User: Which surface of this MmcQ-like protein from Pseudomonadota does the starting antibody Fv cover?

Target: MNKHTVTEYLLKKPYTSVSQPFGEGVDVFKVKDKMFATFSLGSGKEKGTNGKMAGHYCINLKCEPNEALALRDIFDAVIPGYHMNKKLWNTVILDGSMPQGEIERMIDNSYLLVVSKMTKKDREIISIQL

Starting Fv: VH: QVQLQQSGPRLVRPSQTLSLTCAISGDSITSSGAMWNWIRQSPSRGLEWLGYTFLSKKQYNDYAVSVKSRITVNPDTSRNQFTLQLNSVTPEDTALYYCARRNIQDYRGYWGQGTLVTVSS VL: QSALTQPASVSGSPGQSITISCTGTSSFPAFTYYVSWYQQHPDKAPKVLLYYRGTHHSGVSSRFSGSKSGNTASLTISGLQAEDQADYHCSSYPTIFRIVFGGGTKLTVL

Structure prediction before any mutation:
């Protein structure tokens, strides 16, 4: 997957918007008003990442804590969320090692996890468009 | 080709522990992304996921709420197999028990042949 | 009660199309996003037909298709054949590690 196809996949989610509230270079994706993904190119200056993000597009995605730990154990390209709560978020490094289906699943999971914490009214509105 | 061969007793008395074993051939229990599951099936409950074991840098387990206080699923890397222990069984635990492999990367499922376990006095 | 509800039985004649539903018991549609479908003939273990949003498992006929609408996923079997007579199950994945099954649907081919 590349920048274009990942962005397209993210924007296909109902009620999704993108903006740059942290400045240029980081795209933030929200369902209604709640962030479910960020997307950026690694500069190589990311502290605490052993240089793994350098030169790769990276996605921050929300995840249940125990699943997050297991995914980091399974995939070298999955690390604790960079600039995010490390218990609740993973960074997925798009270095070509991740199966496309798993990247899509992790995006879907982040989106749905965020929606699951919304009010019953908002969940119902979103479900019509799914 | 991955094959799962089940073994264990087919009759268990109430209040005892049900113990089943699933032997793996054509794959390793430590295979990347592989989750080793137990599932049971009865006429009244249909298919019911019970729990899994997953080995990576450490052992991960999770169990269905309905059985979580009574169940243990353990890997045995030396014998390339995994086990189910279900404590304090009742006749409601009578079911056809399956072990199953699921991989988070390719979604392919491999199922054992099934073991009908009867819980009766 | 299962978190996924299926009709207990459906029937159809050879050559017809039939649809089997799988509805989540909550108002949240997550269950319909990650629905897999299984075919189970008597005395056999279940076989995967479709996974994730209707994608076919290898070697599965194009006569089997999946769809979703709101909190309901559907399996459609077109060109019904006698060997399609079986039990059909749906499953969903509340997390990557947990599995929830529907109650099953018996398909009779008349």
């Amino acid at each position: 997957m590349n920048k274009h196809t990942v962005t397209e996949y993210l924007l296909k989610k109902p009620y999704t918007s993108v903006s740059q509230p942290f400045g240029e270079g980081v795209d933030v994706f929200k369902v209604k008003d709640k962030m479910f993904a960020t997307f950026s190119l690694g500069s190589g200056k990311e502290k605490g990442t052993n240089g793994k993000m350098a030169g790769h597009y990276c996605i921050n995605l929300k995840c249940e804590p125990n699943e997050a730990l297991a995914l980091r154990d399974i995939f070298d390209a999955v690390i604790p969320g960079y600039h995010m709560n490390k218990k609740l978020w993973n960074t997925v490094i798009l270095d070509g090692s991740m199966p496309q289906g798993e990247i899509e699943r992790m995006i879907d999971n982040s989106y749905l996890l965020v929606v699951s914490k919304m009010t019953k009214k908002d969940r119902e509105i979103i479900s019509i468009q799914l | 080709q991955v094959q799962l061969q089940q073994s264990g007793p087919r009759l268990v008395r109430p209040s005892q522990t049900l113990s089943l074993t699933c032997a793996i051939s054509g794959d390793s229990i430590t295979s990347s992304g592989a989750m080793w599951n137990w599932i049971r099936q009865s006429p009244s409950r249909g298919l019911e996921w019970l729990g899994y074991t997953f080995l990576s840098k450490k052992q991960y387990n999770d169990y269905a709420v309905s059985v979580k206080s009574r169940i243990t699923v353990n890997p045995d890397t030396s014998r390339n197999q995994f086990t189910l222990q279900l404590n304090s069984v009742t006749p409601e635990d009578t079911a056809l028990y399956y072990c199953a492999r699921r991989n988070i990367q390719d979604y392919r499922g491999y199922w054992g042949q099934g073991t009908l376990v009867t819980v009766s006095s | 009660q299962s978190a996924l509800t299926q009709p207990a039985s459906v029937s159809g004649s050879p050559g017809q199309s039939i649809t089997i539903s799988c509805t989540g018991t909550s108002s949240f549609p997550a269950f319909t996003y990650y629905v897999s479908w299984y075919q189970q003939h008597p005395d056999k273990a279940p076989k995967v037909l479709l996974y994730y949003r209707g994608t076919h498992h290898s070697g599965v006929s194009s006569r089997f298709s999946g769809s979703k609408s709101g909190n309901t996923a559907s399996l459609t079997i077109s060109g019904l054949q006698a060997e399609d007579q079986a039990d059909y199950h749906c499953s969903s994945y509340p997390t990557i590690f947990r599995i929830v099954f529907g109650g099953g649907t018996k398909l009779t081919v008349l």

Advisor: A largely helical one. The heavy chain covers target A70, D73, I74 and F75, while the light chain spreads over target E67, E104, R105, D108 and L112. Numbering is sequential along each chain. Every structure and binding outcome here is computed, not measured.

User: Trial 1 is light T32L/P94E, in CDR-L1 and CDR-L3, where neither residue has a steady target contact. Would the variant outcompete the start?

Advisor: Plausibly not; they are predicted to be evenly matched. Neither replacement engages the target, which probably explains the tie. The start remains the current lead.

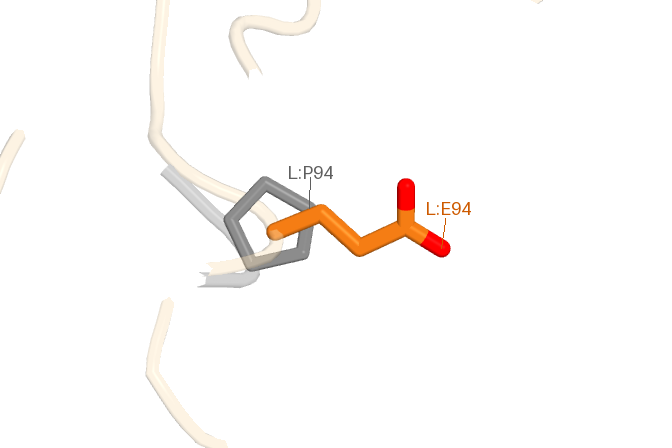
Light P94E, with no target residue near enough to draw; close-ups show old side chains in gray, new ones in orange and target residues in blue. Throughout, dashed lines are the polar contacts of just the one model drawn; the text follows the consensus of the predictions, so the two can differ.

User: Trial 2 is heavy S32R/I104L. The CDR-H1 serine grazes target I74, and the CDR-H3 isoleucine rests against it. Good or bad news for predicted binding?

Advisor: Good news, and both swaps are kept. Heavy R32 lies against target I74, hydrogen-bonds to the backbone of D73 and I74, and forms a salt bridge with D76. Heavy L104 retains the contact with target I74. Arginine's reach and charge seem to suit this acidic edge, though the swaps are not tested separately.

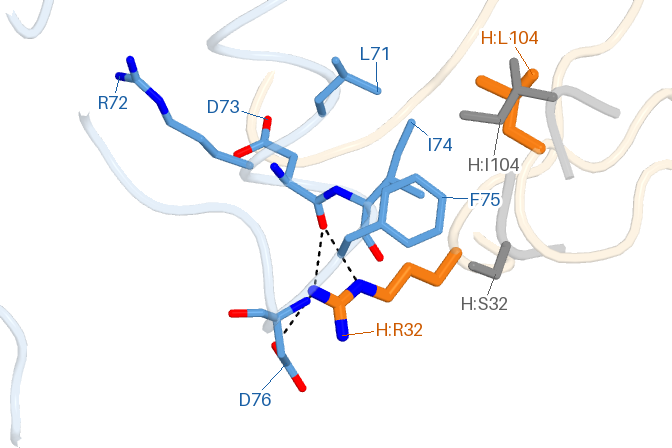
Heavy S32R/I104L beside target L71 through D76.

User: Trial 3 pairs heavy R32S with light Y52R. The arginine holds target D73, I74 and D76; the CDR-L2 tyrosine touches target G101 and bonds to its backbone. How would you classify the predicted effect on affinity?

Advisor: Strongly affinity-reducing, so the current lead stays. Light R52 preserves the contacts with target G101, whereas heavy S32 holds nothing steadily. Losing the heavy-chain arginine is the likelier cause.

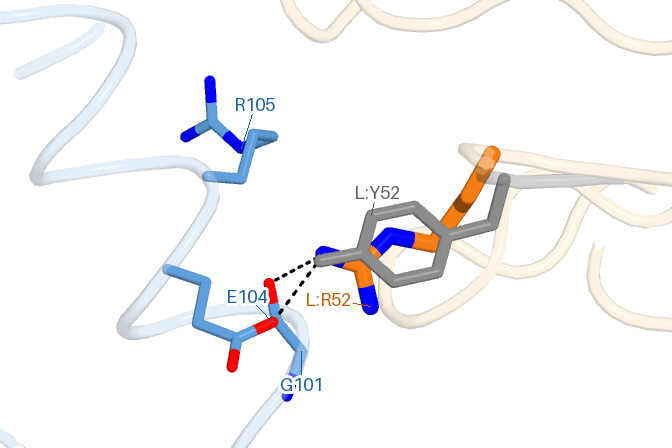
Light Y52R near target G101, E104 and R105, with the old binder laid onto the new pose.

User: Trial 4 combines heavy R32N, replacing that same arginine, with light Y34R, replacing a CDR-L1 tyrosine that leans on target R105 and bonds to its backbone. Gain, loss or no change?

Advisor: A predicted loss. The pose shifts, heavy N32 only brushes target I74, and light R34 sits close to target R105. A missing salt bridge and repulsion between positive charges may both contribute.

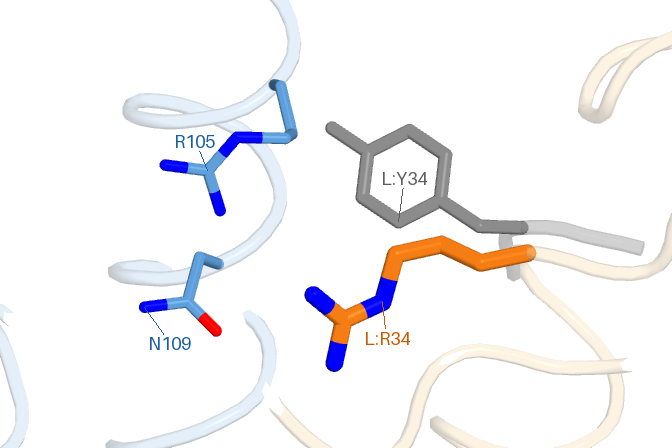
Light Y34R near target R105 and N109, with the old binder laid onto the new pose.

User: Trial 5 is light P29V/I96N. The CDR-L1 proline touches target L112; the CDR-L3 isoleucine meets target E67, L71 and R105. Would this outcompete the current lead?

Advisor: Yes, by a wide predicted margin, and it becomes the current lead. Light V29 only skims target L112, while light N96 meets target E64 and hydrogen-bonds through its own backbone to E67. Light T95 gains target N109, and light F97 gains target L71. A polar residue may settle CDR-L3 better among these charged neighbors, but either swap could be responsible.

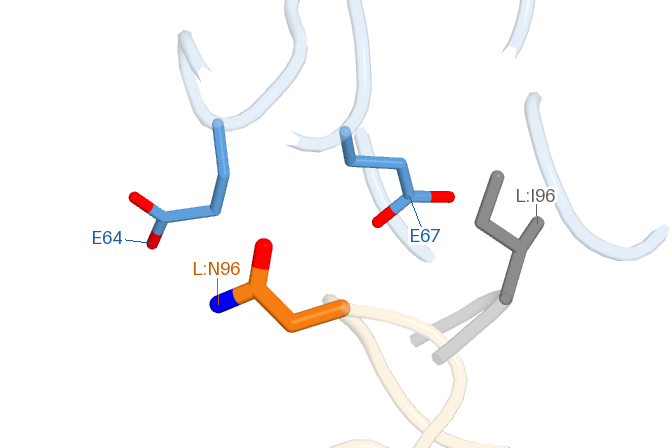
Light I96N beside target E64 and E67, with the old binder laid onto the new pose.

User: Trial 6 is heavy G33A/S56Y/K58R. The CDR-H1 glycine grazes target I74. In CDR-H2, the serine hydrogen-bonds to target D73 and the lysine has no steady partner. What is the news for binding?

Advisor: Good, by prediction, and all three carry forward. Heavy A33 still grazes target I74, and heavy Y56 gives up the hydrogen bond, but heavy R58 forms a salt bridge with target D73. That pairing plausibly helps, although this trial does not isolate it.

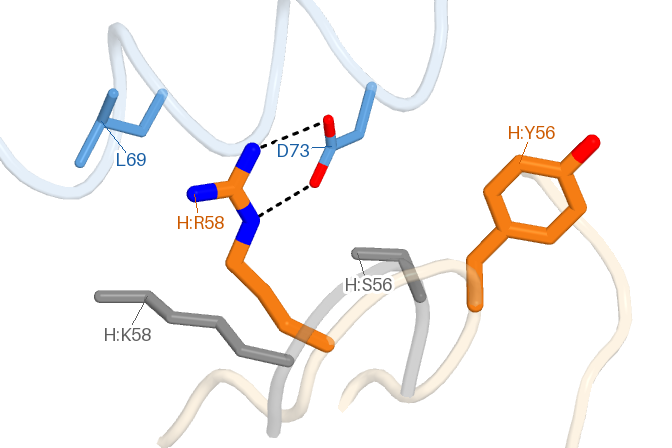
Heavy S56Y/K58R near target L69 and D73.

User: Trial 7 is heavy R102S/Q105T in CDR-H3. The arginine sits near the like-charged target R105, and the glutamine lies against target F75 and P99. Affinity-enhancing, affinity-reducing or neutral?

Advisor: Affinity-reducing, as modelled. Heavy S102 has no stable contact, and heavy T105 keeps target F75 but loses P99. The shorter reach may cost more than any relief from repulsion returns.

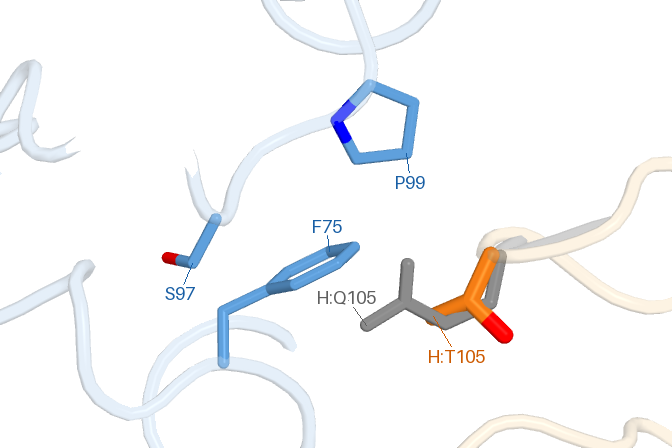
Heavy Q105T near target F75, S97 and P99.

User: Trial 8 joins heavy R58K to light T32L/P94E. The arginine pairs with target D73, the threonine now brushes target Y9, K13 and D108, and the proline's backbone bonds to target R105. Gain, loss or no change?

Advisor: A computed loss. Heavy K58 scarcely reaches target L69 and D73, and both light positions lose contact. Lysine keeps the charge but may lack the geometry for this salt bridge. The light swaps are neutral in trial 1, yet here they have contacts to lose and could share the blame.

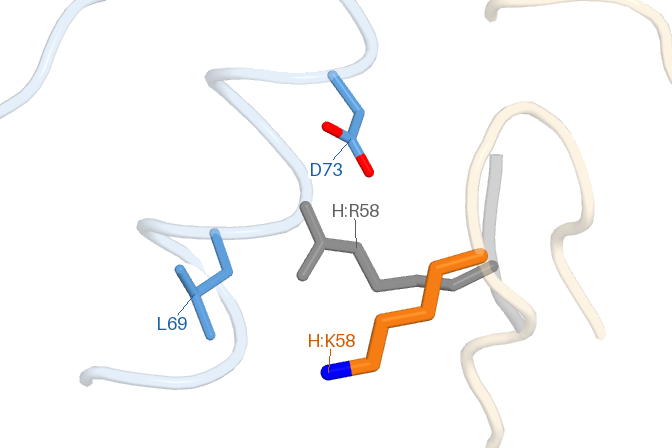
Heavy R58K near target L69 and D73.

User: Trial 9 is heavy R58P/L104H. The arginine bridges to target D73, and the leucine now sits against target F75 and E102. Would this variant beat the current lead?

Advisor: No, it is expected to lose heavily. No reliable pose emerges, so its contacts cannot be read. On chemistry alone, proline removes the charge and may distort CDR-H2, while histidine brings polarity to a partly hydrophobic spot.

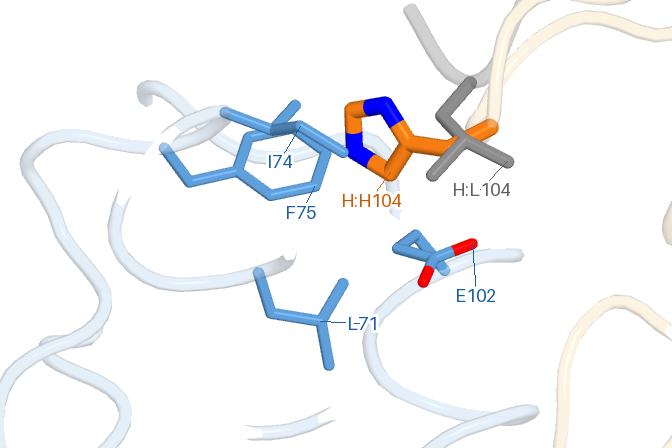
Heavy L104H laid onto the earlier design's pose, near target L71, I74, F75 and E102.

User: Trial 10 is heavy R32M/Y60N. The arginine holds target D73, I74 and D76; the CDR-H2 tyrosine covers target L69 and A70 and bonds to D73. Is that good or bad news?

Advisor: Very bad news for predicted binding. Heavy M32 merely grazes target I74 and D76. Heavy N60 still bonds to target D73 but leaves L69 and A70. Methionine's length apparently cannot replace arginine's polar tip, and losing the aromatic ring may add to the cost.

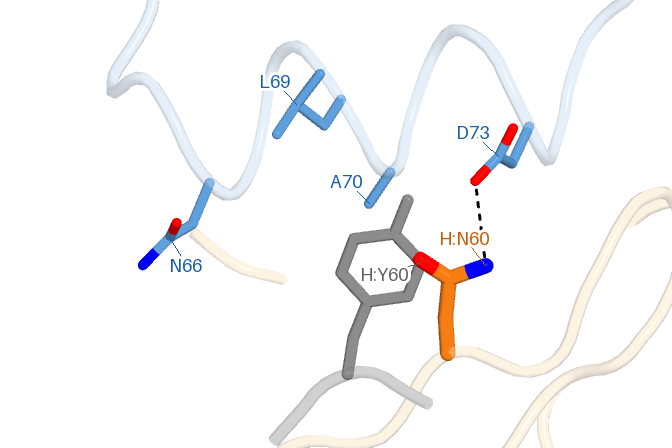
Heavy Y60N near target N66, L69, A70 and D73.

User: Trial 11 pairs heavy R32T with light P94E, replacing the same arginine and the proline whose backbone bonds to target R105. How does it classify?

Advisor: As sharply affinity-reducing in the prediction. The pose moves, heavy T32 only skims target P99, and light E94 has no steady partner. Every replacement of heavy R32 so far accompanies a decline, which suggests it matters, though each comes with another swap.

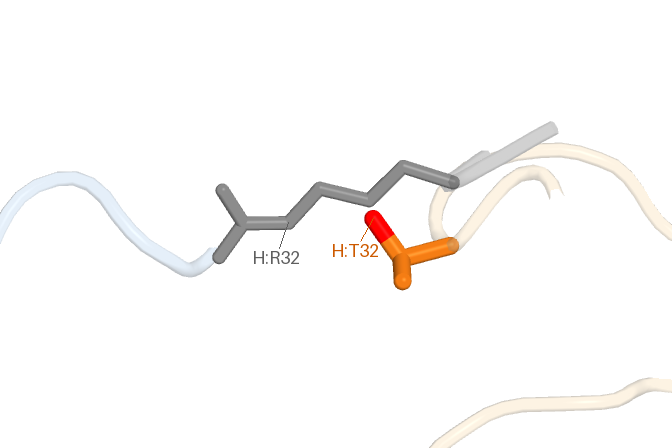
Heavy R32T, with the old binder laid onto the new pose and no target residue near enough to draw.

User: Trial 12 is light T32S/F97Y. The threonine brushes target Y9, K13 and D108; the CDR-L3 phenylalanine nestles against target E67, A70 and L71. Gain, loss or no change?

Advisor: A large predicted loss. Light S32 loses contact. Light Y97 keeps target L71 and hydrogen-bonds to E102 and R105, but leaves E67 and A70. The hydroxyl may draw the ring out of its seat, so new hydrogen bonds need not mean improvement.

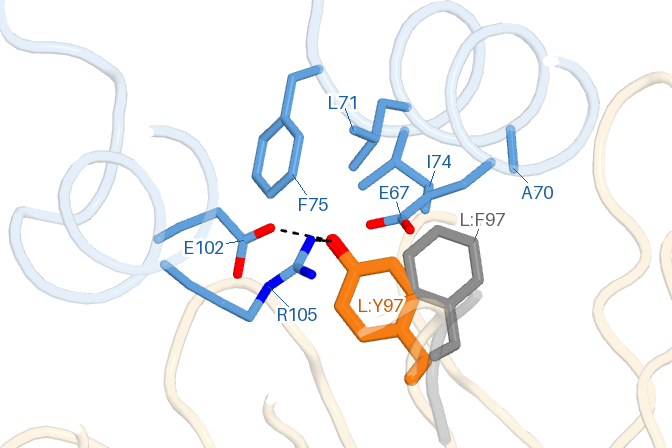
Light F97Y among target E67, A70, L71, E102 and R105.

User: Trial 13 is light F28Y/Y52S. The CDR-L1 phenylalanine just reaches target L112, and the tyrosine rests on target G101. Would it outcompete the current lead?

Advisor: Plausibly not; the predictions are about level, and the current lead stays. Light Y28 has no lasting contact, and light S52 grazes target G101 and E104. Neither original ring seems to carry much of the interface.

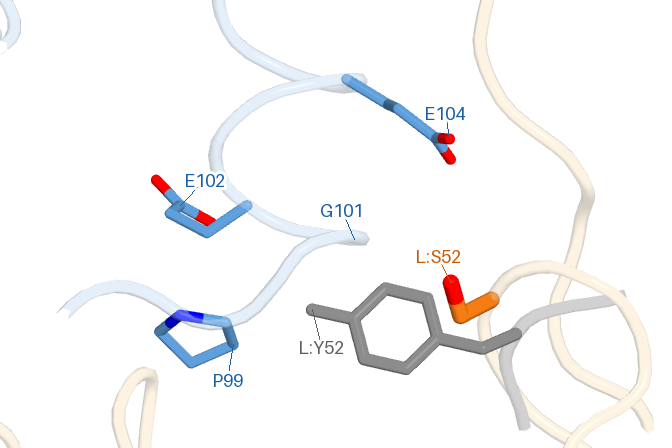
Light Y52S near target P99, G101, E102 and E104.

User: Trial 14 combines heavy Y107H with light S26G. The CDR-H3 tyrosine touches target P99 and bonds to the E102 backbone; the CDR-L1 serine skims target S127. Good news or bad?

Advisor: Neither, for modelled binding, so the swaps are not kept. Heavy H107 stays against target P99 without the hydrogen bond, and light G26 has no steady contact. That bond looks dispensable.

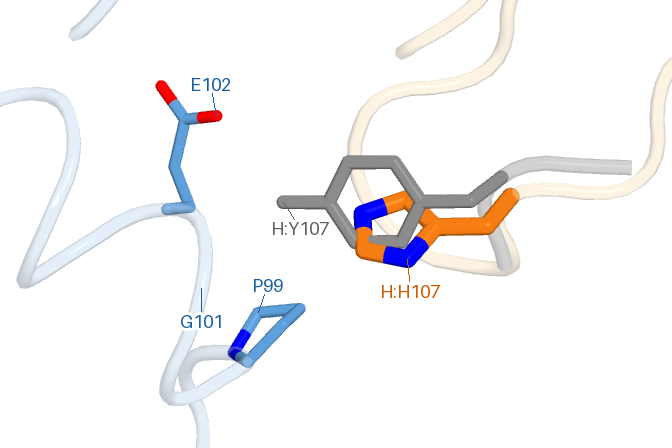
Heavy Y107H near target P99, G101 and E102.

User: Trial 15 is heavy F54Y with light Y33F/R53P. The CDR-H2 phenylalanine touches target A70 and I74. The CDR-L1 tyrosine meets target D108 and L112, bonding to D108 and N109, and the CDR-L2 arginine pairs with target E104. Enhancing, reducing or neutral?

Advisor: Neutral for predicted affinity; the current lead stands. Heavy Y54 keeps target I74. Light F33 retains its backbone bond to target D108 and meets Y9, while light P53 loses the salt bridge. New contacts, including light Y52 against target E104, may compensate.

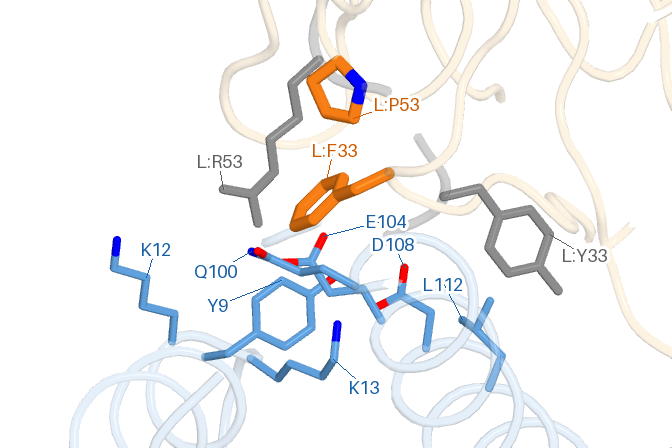
Light Y33F/R53P near target Y9, E104, D108 and L112.

User: Trial 16 is heavy R102E/Q105W. The arginine lies near target R105, and the glutamine touches target F75 and P99. Gain, loss or no change?

Advisor: A large computed loss. Heavy E102 forms no salt bridge with target R105. Heavy W105 keeps target F75 and P99, but heavy R32 loses its bond to the target D73 backbone. The contacts explain this only partly. With trial 7, it suggests that one or both original residues help shape CDR-H3.

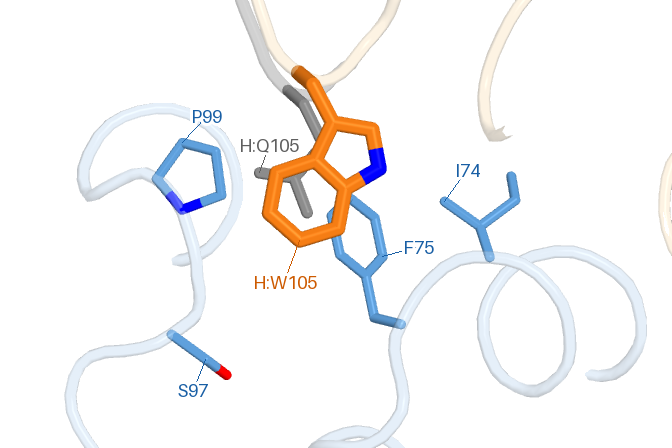
Heavy Q105W near target I74, F75, S97 and P99.

User: Trial 17 is light S26V/Y93N. The serine skims target S127, and the CDR-L3 tyrosine brushes target R105 and N109. Would this outcompete the current lead?

Advisor: No, it is predicted to lose badly. Light V26 still skims target S127, and light N93 target R105, so direct contacts do not explain it. Light F31, Y52 and T95 all lose contacts, hinting that the tyrosine may support the surrounding loops.

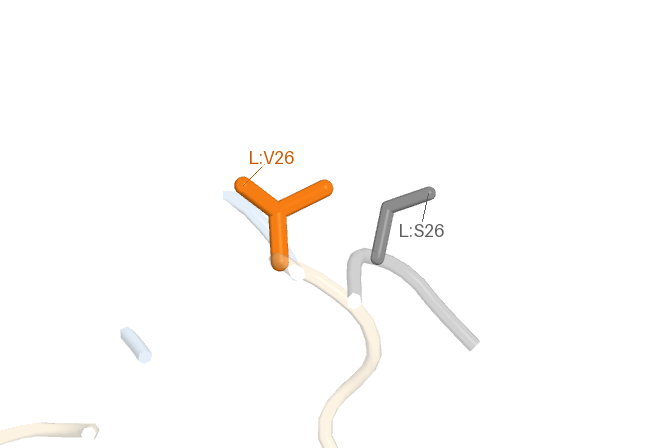
Light S26V, with no target residue near enough to draw.

User: Which design is best overall?

Advisor: The one from trial 6, carrying heavy S32R/G33A/S56Y/K58R/I104L and light P29V/I96N. It is predicted to bind far better than the start, with a confidently modelled interface.

Final Fv: VH: QVQLQQSGPRLVRPSQTLSLTCAISGDSITSRAAMWNWIRQSPSRGLEWLGYTFLYKRQYNDYAVSVKSRITVNPDTSRNQFTLQLNSVTPEDTALYYCARRNLQDYRGYWGQGTLVTVSS VL: QSALTQPASVSGSPGQSITISCTGTSSFVAFTYYVSWYQQHPDKAPKVLLYYRGTHHSGVSSRFSGSKSGNTASLTISGLQAEDQADYHCSSYPTNFRIVFGGGTKLTVL

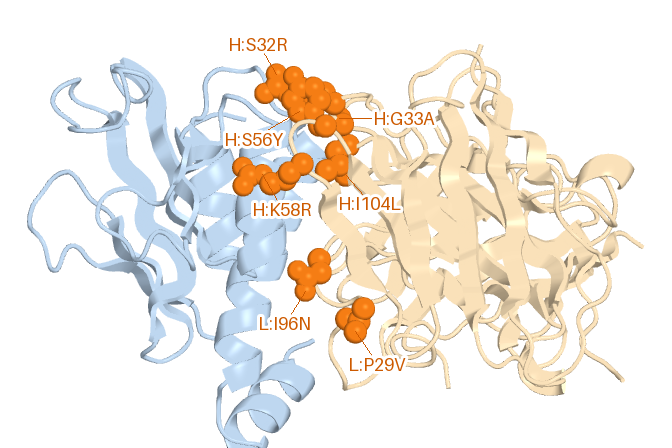
The final complex, with the target pale blue, the binder pale orange and side chains that differ from the start as orange spheres.

User: What does this target want from a binder?

Advisor: The predictions favor arginines at heavy 32 and 58, facing target D76 and D73. Beside them, they favor nonpolar cover for target L69, A70, L71, I74 and F75, supplied by aromatic rings at heavy 54, heavy 60 and light 97 and by leucine at heavy 104. In CDR-L3, they favor light P94, T95 and a polar N96, which together engage target E64, E67, R105 and N109. Heavy 107 and light 28, 33, 52 and 53 appear more tolerant.

They disfavor replacing either arginine, adding a hydroxyl to light F97, or putting a positive charge at light 34 beside target R105. They also argue against disturbing the heavy R102 and Q105 pair or shrinking light Y93, however unpromising some of those contacts look. Because the swaps come in groups, each single-position preference remains an inference.